# Mutating a minibinder against Rhodococcus 3-alpha-hydroxysteroid dehydrogenase

The starting design is a 78-residue minibinder that lays its third strand and third helix against 3-alpha-hydroxysteroid dehydrogenase from Rhodococcus. All structures and outcomes here are computed rather than measured, so real binding may differ.

Target sequence, possibly just one domain of the enzyme: MTDHDGRSALISGGAGQVGAAIAKALSEEGFGVLIGDLLEGEGNATASKLGDRVAFQRLDVTQPESWESAIDTAESTYGHLSVLVNNAGIIEPGSVQLQRPTQFKHVLNTNLYGAWLGIHCAAKSLTTAGGGAIVRVLSGQDR

Starting binder: SRERRERLLELARNGDIEALARALAGEGVRVEYEQDEEFAEVRFTTPSGESVTFVFAASDAPERLRPVVHVFVRAFGI

Predicted complex (target, then binder):
């Protein structure tokens, strides 16, 4: 049975352990889930293991066109996008003096701009679905 | 465990945020819940500092708690 309840969810960072667990939970709640990640091998393997309610697509959270494509795929495959999960992120530990400018820019681009892009691109879909949810996952380093 | 997960999901289905918070406090999880007339926000924080924040319409609160708790429990193995 490949049925889902006509709601879709899109998860960034979905090839990782936390993203996969989120995909499983949403799938069990009836959503069709698209997991997005740069790690295509891991992402495809995860979607295959989780079943027909979960699909994978490569997603670069720093690129607007990548978000737009992922949203289109989630909606064409499973229905109106009702949940956006901002789970993708990187952690660059260390002081400002130890970080190179390119490392810091990379963290900002992924963790802030990428998350904002997801919300920006999904806003119309989430409001069209009669309201939706945005989930922000902050994992690891609590200082 | 599956039994603990099912109990937490039942509390979430009933919309009993105080009972959820007490149950999760036994696992070392902090639950922060705020709402106004338009939106509700819930944040779960593990002892190691991982957190999940959910923002949803306040009118949807009872219906949103079960998937939210399910996501958190699965994501962090509570």
């Amino acid at each position: 049975m490949t049925d889902h309840d006509g709601r879709s969810a899109l998860i960034s960072g979905g090839a990782g352990q936390v993203g996969a667990a989120i995909a499983k939970a949403l799938s069990e709640e009836g959503f069709g889930v698209l997991i997005g990640d740069l790690l295509e091998g891991e992402g495809n393997a995860t979607a295959s293991k989780l079943g027909d309610r979960v699909a994978f697509q490569r997603l670069d959270v720093t690129q607007p066109e990548s978000w737009e494509s992922a949203i289109d795929t989630a909606e064409s495959t499973y229905g109106h996008l009702s949940v956006l999960v901002n789970n993708a992120g990187i952690i660059e530990p260390g002081s400002v003096q130890l970080q190179r400018p390119t490392q810091f820019k990379h963290v900002l681009n992924t963790n802030l701009y990428g998350a904002w892009l997801g919300i920006h691109c999904a806003a119309k879909s989430l409001t069209t679905a009669g309201g939706g949810a945005i989930v922000r996952v902050l994992s690891g380093q609590d200082r | 465990s599956r039994e603990r997960r099912e109990r937490l999901l039942e509390l979430a289905r009933n919309g009993d945020i105080e009972a959820l918070a007490r149950a999760l406090a036994g696992e070392g999880v902090r639950v922060e819940y705020e709402q106004d007339e338009e939106f509700a926000e819930v944040r779960f924080t593990t002892p190691s500092g991982e957190s999940v924040t959910f923002v949803f319409a306040a009118s949807d609160a009872p219906e949103r708690l079960r998937p939210v708790v399910h996501v958190f429990v699965r994501a962090f193995g509570i």

On the binder's strand, Ser51, Thr53 and Val55 form backbone hydrogen bonds with target Leu138, Arg136 and Ile134, while Phe54 rests on target Val135. On the binder's helix, Val71 sits against target Ile22 and Leu26. Nearby, binder Arg66 and Arg74 form salt bridges with target Glu29 and Glu28, respectively, and binder His70 hydrogen-bonds to both glutamates.

Each round mutates the parent, meaning the best design so far.

## Round 1: V52I and R64F

With V52I and R64F, the design outperforms the start in silico by a wide margin and becomes the parent. Binder Val52 only grazes target Val135 and Arg136, whereas the longer Ile52 packs against target Val137. On the binder's helix, Arg64 hardly reaches target Gly131 and Gly132, but Phe64 lies on Gly132 and Ala133.

Such small residues leave a surface that plausibly suits a flat ring better than a flexible, charged chain. Both mutations add nonpolar contact, and either could account for the gain.

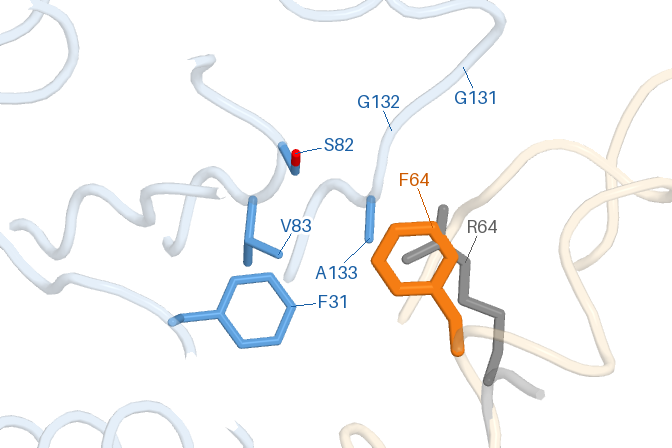
R64F near target Val83, Gly132 and Ala133, with the old side chain in gray, the new one in orange and target residues in blue. Throughout, dashed lines are the polar contacts of just the one model drawn; the description keeps to bonds found in a majority of the models.

## Round 2: A57W, R66L and A75G

This triple mutant underperforms the parent badly in silico. In the parent, Ala57 brushes target Gly132, Arg66 pairs with target Glu29, and Ala75 lightly meets target Val18, Ala21 and Ile22. The variant cannot be placed reliably, so explanations are tentative: tryptophan may crowd the strand's end, leucine cannot form the salt bridge, and glycine may loosen the helix.

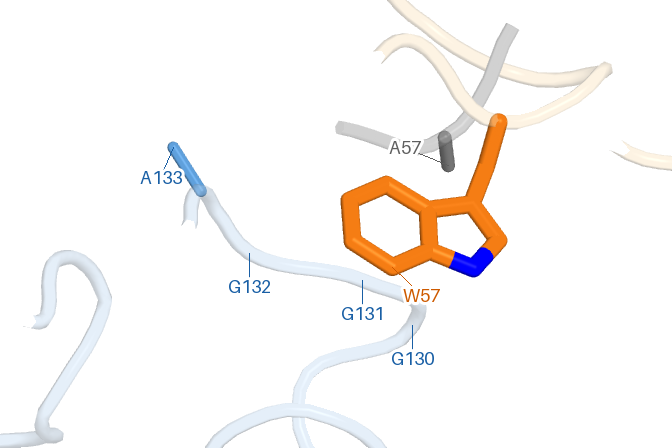
A57W beside target Gly130 to Ala133, with the variant laid onto the parent's pose.

## Round 3: E50L

E50L alone is enough to make the design underperform heavily in silico. Binder Glu50 skims target Leu138, Ser139 and Gly140, and Leu50 settles against Ser139. These contacts do not explain the loss, though a hydrophobic side chain may be ill suited to this end of the strand.

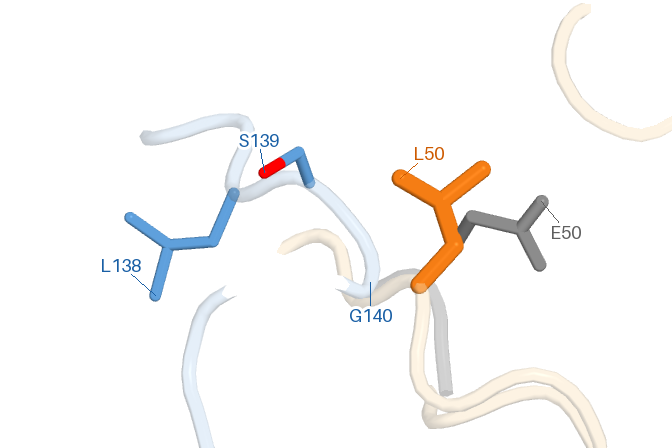
E50L alongside target Leu138, Ser139 and Gly140.

## Round 4: S51P, F64Y and F76M

Together, S51P, F64Y and F76M underperform by a large margin in silico. No dependable pose emerges. Proline lacks a backbone amide hydrogen and could disrupt the pairing of binder Ser51 with target Leu138. Tyrosine adds a hydroxyl to the ring lying on target Gly132 and Ala133, and methionine replaces a ring that just reaches target Val137. Their effects cannot be separated.

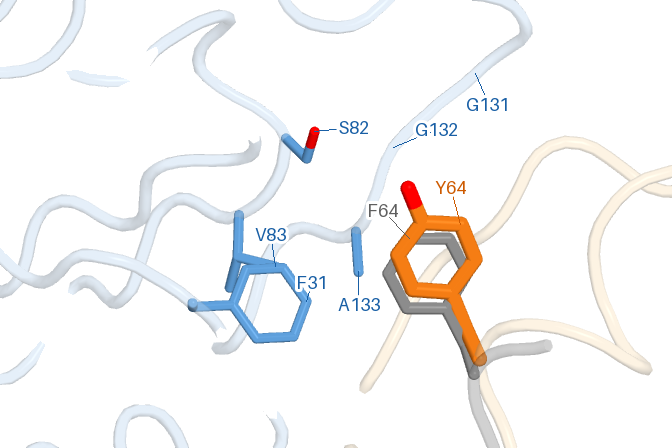
F64Y among target Phe31, Ser82, Val83 and Gly131 to Ala133.

## Round 5: F76W

In silico, F76W greatly underperforms the parent. Binder Phe76 makes only glancing contact with target Val137, while Trp76 presses on both Val18 and Val137 of the target. More contact does not help here, perhaps because the larger ring is hard to fit without disturbing its surroundings.

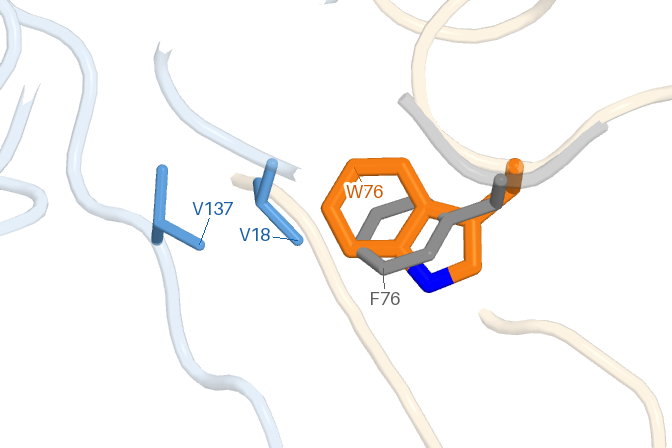
F76W with target Val18 and Val137.

## Round 6: V55A

V55A roughly matches the parent in silico and is not carried forward. Both valine and alanine keep the backbone hydrogen bond to target Ile134, suggesting that this strand position contributes mostly through its main chain.

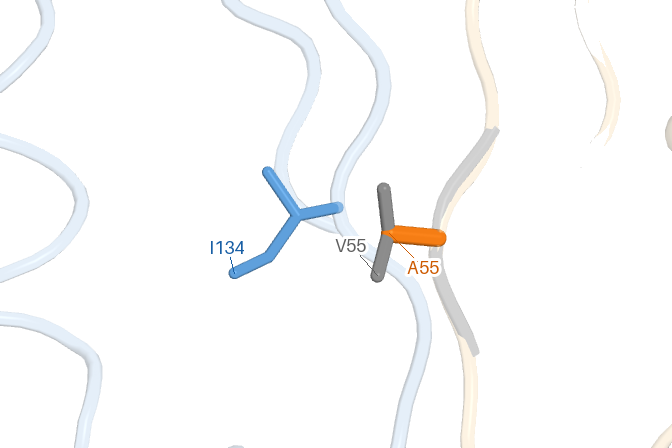
V55A next to target Ile134.

## Round 7: T53Q, F64Y and V71Y

The combination of T53Q, F64Y and V71Y underperforms sharply in silico. Its placement on the target is uncertain, leaving only the parent's contacts as a guide. Binder Thr53 pairs with target Arg136, and glutamine gives up the branched shape that favors strands. The tyrosines bring hydroxyls to largely nonpolar contacts, those of binder Phe64 with target Gly132 and Ala133 and of binder Val71 with target Ile22 and Leu26. F64Y has now appeared in two large losses, neither of which isolates it.

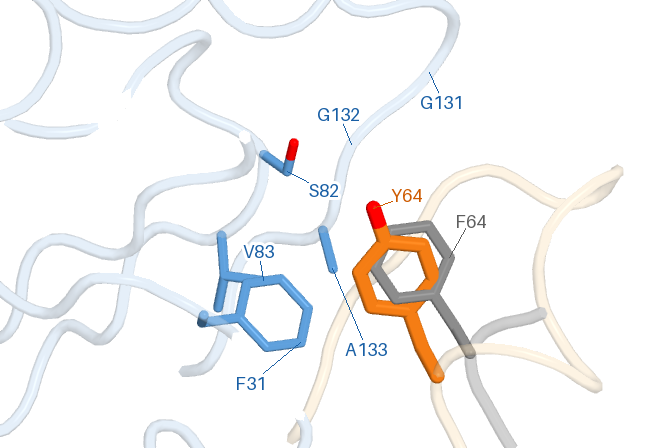
F64Y shown with target Phe31, Val83, Gly132 and Ala133.

## Round 8: D60R, E63R and V71M

A variant carrying D60R, E63R and V71M outperforms the parent in silico, and all three mutations are kept. In the binder's loop, Asp60 scarcely meets target Gly130 to Gly132, whereas Arg60 lies against target Gly130 and hydrogen-bonds to the backbone there and at Ala129. Binder Glu63 has a salt bridge to target Arg7, which is lost with Arg63, and no stable contact replaces it.

Binder Met71 covers target Ile22 and Leu26 as valine does, although its flexible chain may fit them better. The gain could come from the loop, the helix or both.

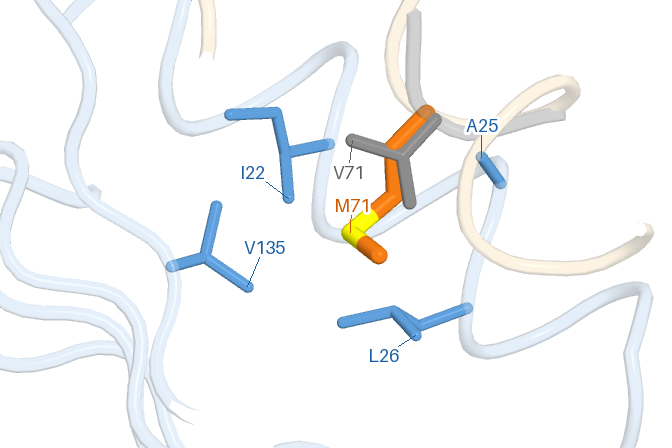
V71M facing target Ile22, Ala25, Leu26 and Val135.

## Round 9: S51K and R66W

Pairing S51K with R66W yields a design that underperforms severely in silico. The prediction gives no trustworthy arrangement of the two chains. Tryptophan cannot reproduce the salt bridge from binder Arg66 to target Glu29, and it adds considerable bulk. Lysine could in principle keep the backbone bond from binder Ser51 to target Leu138, so its role is unclear.

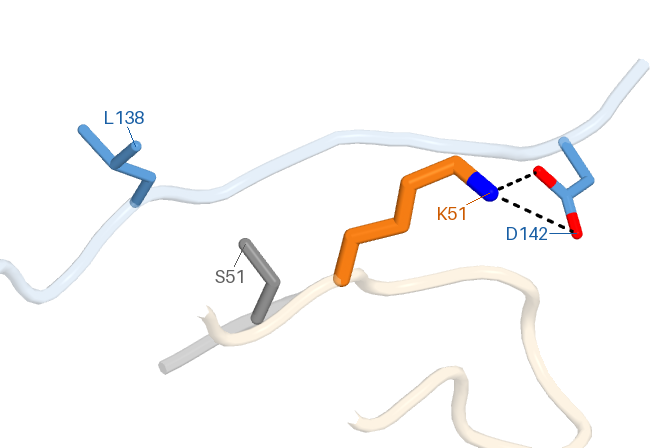
S51K near target Leu138 and Asp142.

## Round 10: R13Q, A57P and R60Q

R13Q, A57P and R60Q jointly outperform the parent in silico, and this variant replaces it. Position 13, in the binder's first helix, has no lasting contact before or after. Binder Pro57 only brushes target Gly132, much as alanine does, and Gln60 gives up arginine's backbone hydrogen bonds for a light touch on target Gly130.

Meanwhile, binder Phe64 gains contact with target Val83. Proline might stiffen the strand's end and help seat that ring, but no single mutation can be credited.

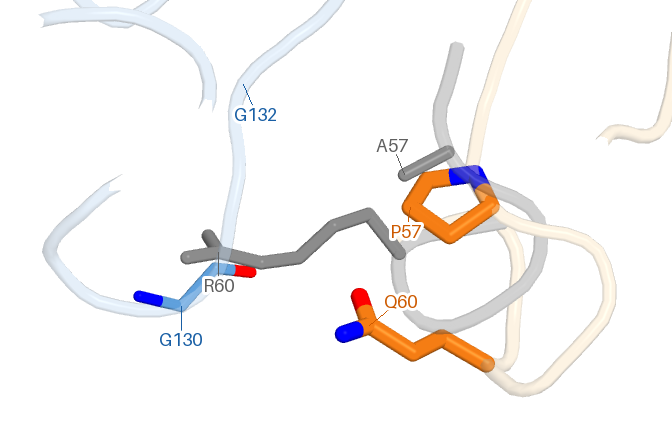
R60Q and A57P near target Gly130 and Gly132, with the old binder laid onto the new pose.

## Round 11: Q60R

Restoring arginine with Q60R makes little difference in silico, so Gln60 stays. Binder Arg60 hydrogen-bonds to the backbone of target Gly130, which glutamine merely grazes. That bond appears to add little in this parent.

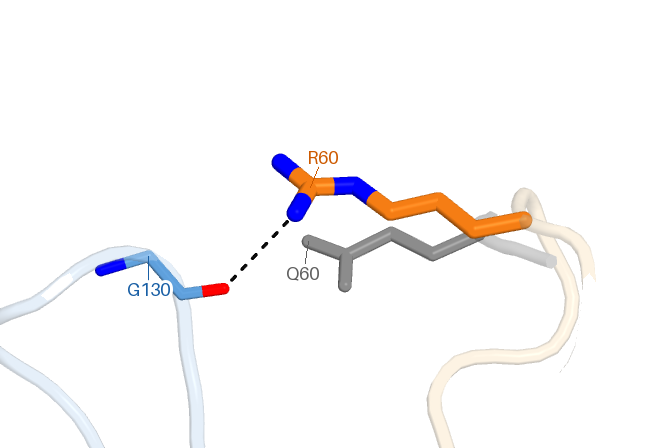
Q60R beside target Gly130.

## Round 12: E50T and R63A

With E50T and R63A, the design underperforms the parent in silico. Binder Thr50 rests on target Ser139, as Glu50 now does. In this parent, Arg63 hydrogen-bonds to the backbone of target Gly130 and Gly131, and alanine loses those bonds. Binder Phe64 also loses its contact with target Val83. A looser hold at this end of the helix may explain the result, although removing the charge at position 50 could contribute.

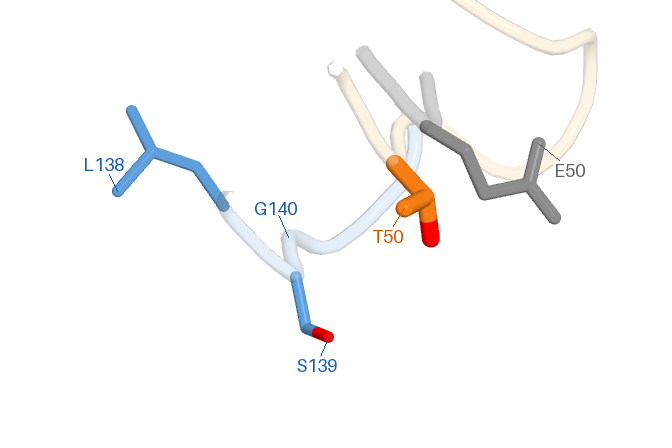
E50T with target Leu138, Ser139 and Gly140.

## Round 13: R2E, P67V and H70N

The set R2E, P67V and H70N comes out about level with the parent in silico and is not adopted. Binder position 2 has no persistent contact either way, and Val67 takes over proline's contacts with target Glu29 and Phe31. Binder Asn70 keeps histidine's hydrogen bonds to target Glu28 and Glu29 and adds one to the backbone of target Ala25, but packs less on the glutamates.

Elsewhere, binder Arg5 gains a salt bridge to target Glu28, and binder Gln60 bonds to the backbone of target Gly130 and Gly131. Binder Phe64, however, loses its packing against target Val83 and Gly132, so gains and losses may cancel.

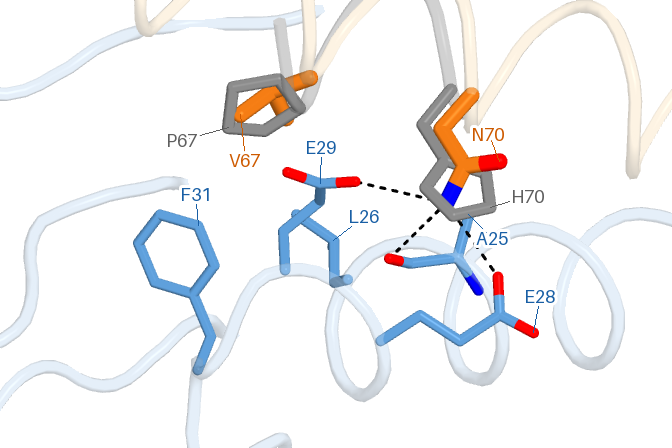
H70N and P67V opposite target Ala25, Glu28, Glu29 and Phe31.

## Round 14: F54A

The single mutant F54A outperforms the parent in silico and takes its place. Binder Phe54 now leans on target Ala133, whereas Ala54 only skims target Ile134 and Val135. The contacts offer no direct explanation. Removing the ring may let the neighboring strand and helix settle more comfortably onto the target.

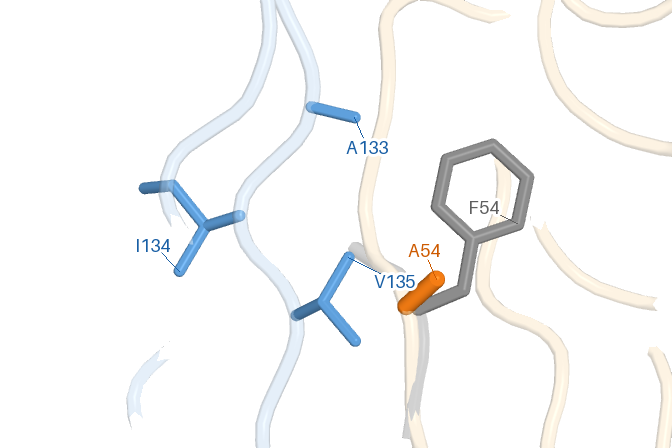
F54A across from target Ala133, Ile134 and Val135.

## Round 15: R66L

On its own, R66L performs about on par in silico, and the parent keeps Arg66. Binder Leu66 still lies against target Glu29, but the salt bridge disappears, as does the packing of binder Pro67 on that glutamate. The bridge seems dispensable here. This points toward A57W or A75G as the trouble in round 2, although that parent is a different one.

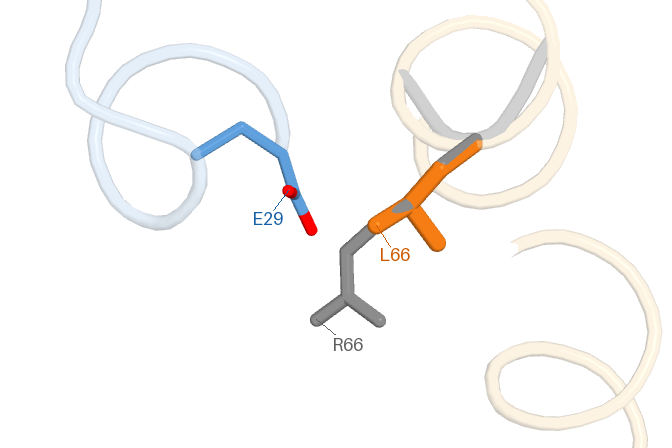
R66L next to target Glu29.

## Round 16: S51E, M71Y and A75V

In silico, the variant with S51E, M71Y and A75V strongly underperforms the parent. Binder Glu51 keeps the backbone bond to target Leu138 and adds packing there. Binder Tyr71 retains methionine's contacts with target Ile22 and Val135 but loses Leu26, while binder Val75 presses on target Ala21 and Ile22, which alanine hardly reaches.

Binder Ile52 also comes away from target Val137, and binder Phe76 from target Ser139. Extra bulk on the helix may be prying this part of the interface open, though the three mutations are not tested separately.

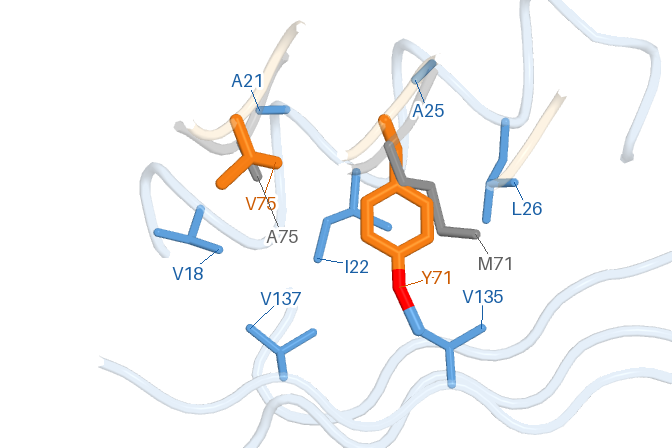
M71Y and A75V with target Ala21, Ile22, Leu26, Val135 and Val137.

## The final design

The best design is the one from round 14, which far outperforms the start in silico and has a confidently predicted interface. It carries R13Q, V52I, F54A, A57P, D60Q, E63R, R64F and V71M.

Final binder: SRERRERLLELAQNGDIEALARALAGEGVRVEYEQDEEFAEVRFTTPSGESITAVFPASQAPRFLRPVVHMFVRAFGI

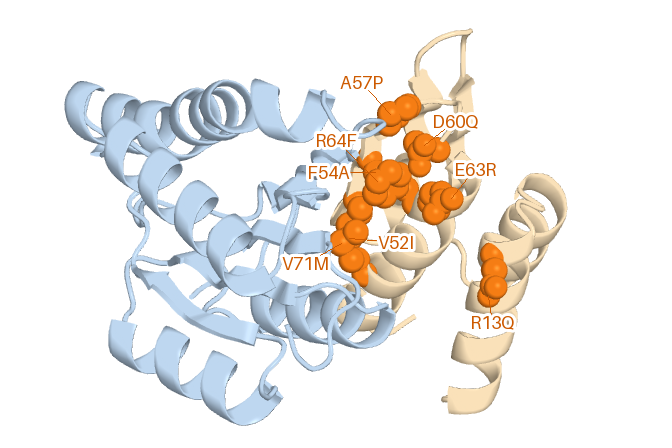
The whole final complex, with the target in pale blue, the binder in pale orange and side chains that differ from the start as orange spheres.

## What this target wants from a binder

The predictions favor a binder strand whose positions 51, 53 and 55 pair through the backbone with target Leu138, Arg136 and Ile134, supported by well-fitted hydrophobic side chains. Binder Ile52 meets target Val137, binder Phe64 covers target Val83, Gly132 and Ala133, and binder Met71 spans target Ile22, Leu26 and Val135. At binder position 54, alanine is favored over phenylalanine.

The polar contacts look more forgiving. Binder His70 and Arg74 engage the acidic patch at target Glu28 and Glu29, but a variant with Asn70 holds level, as does one without the Arg66 salt bridge. The predictions also favor keeping binder Glu50 and, less certainly, Arg63.

The clearest mutations to avoid are E50L and F76W, each a large predicted loss by itself. Tyrosine at binder position 64 or 71 and replacements of binder Ser51 or Ala75 also deserve caution, though the evidence against them comes only from combined mutations.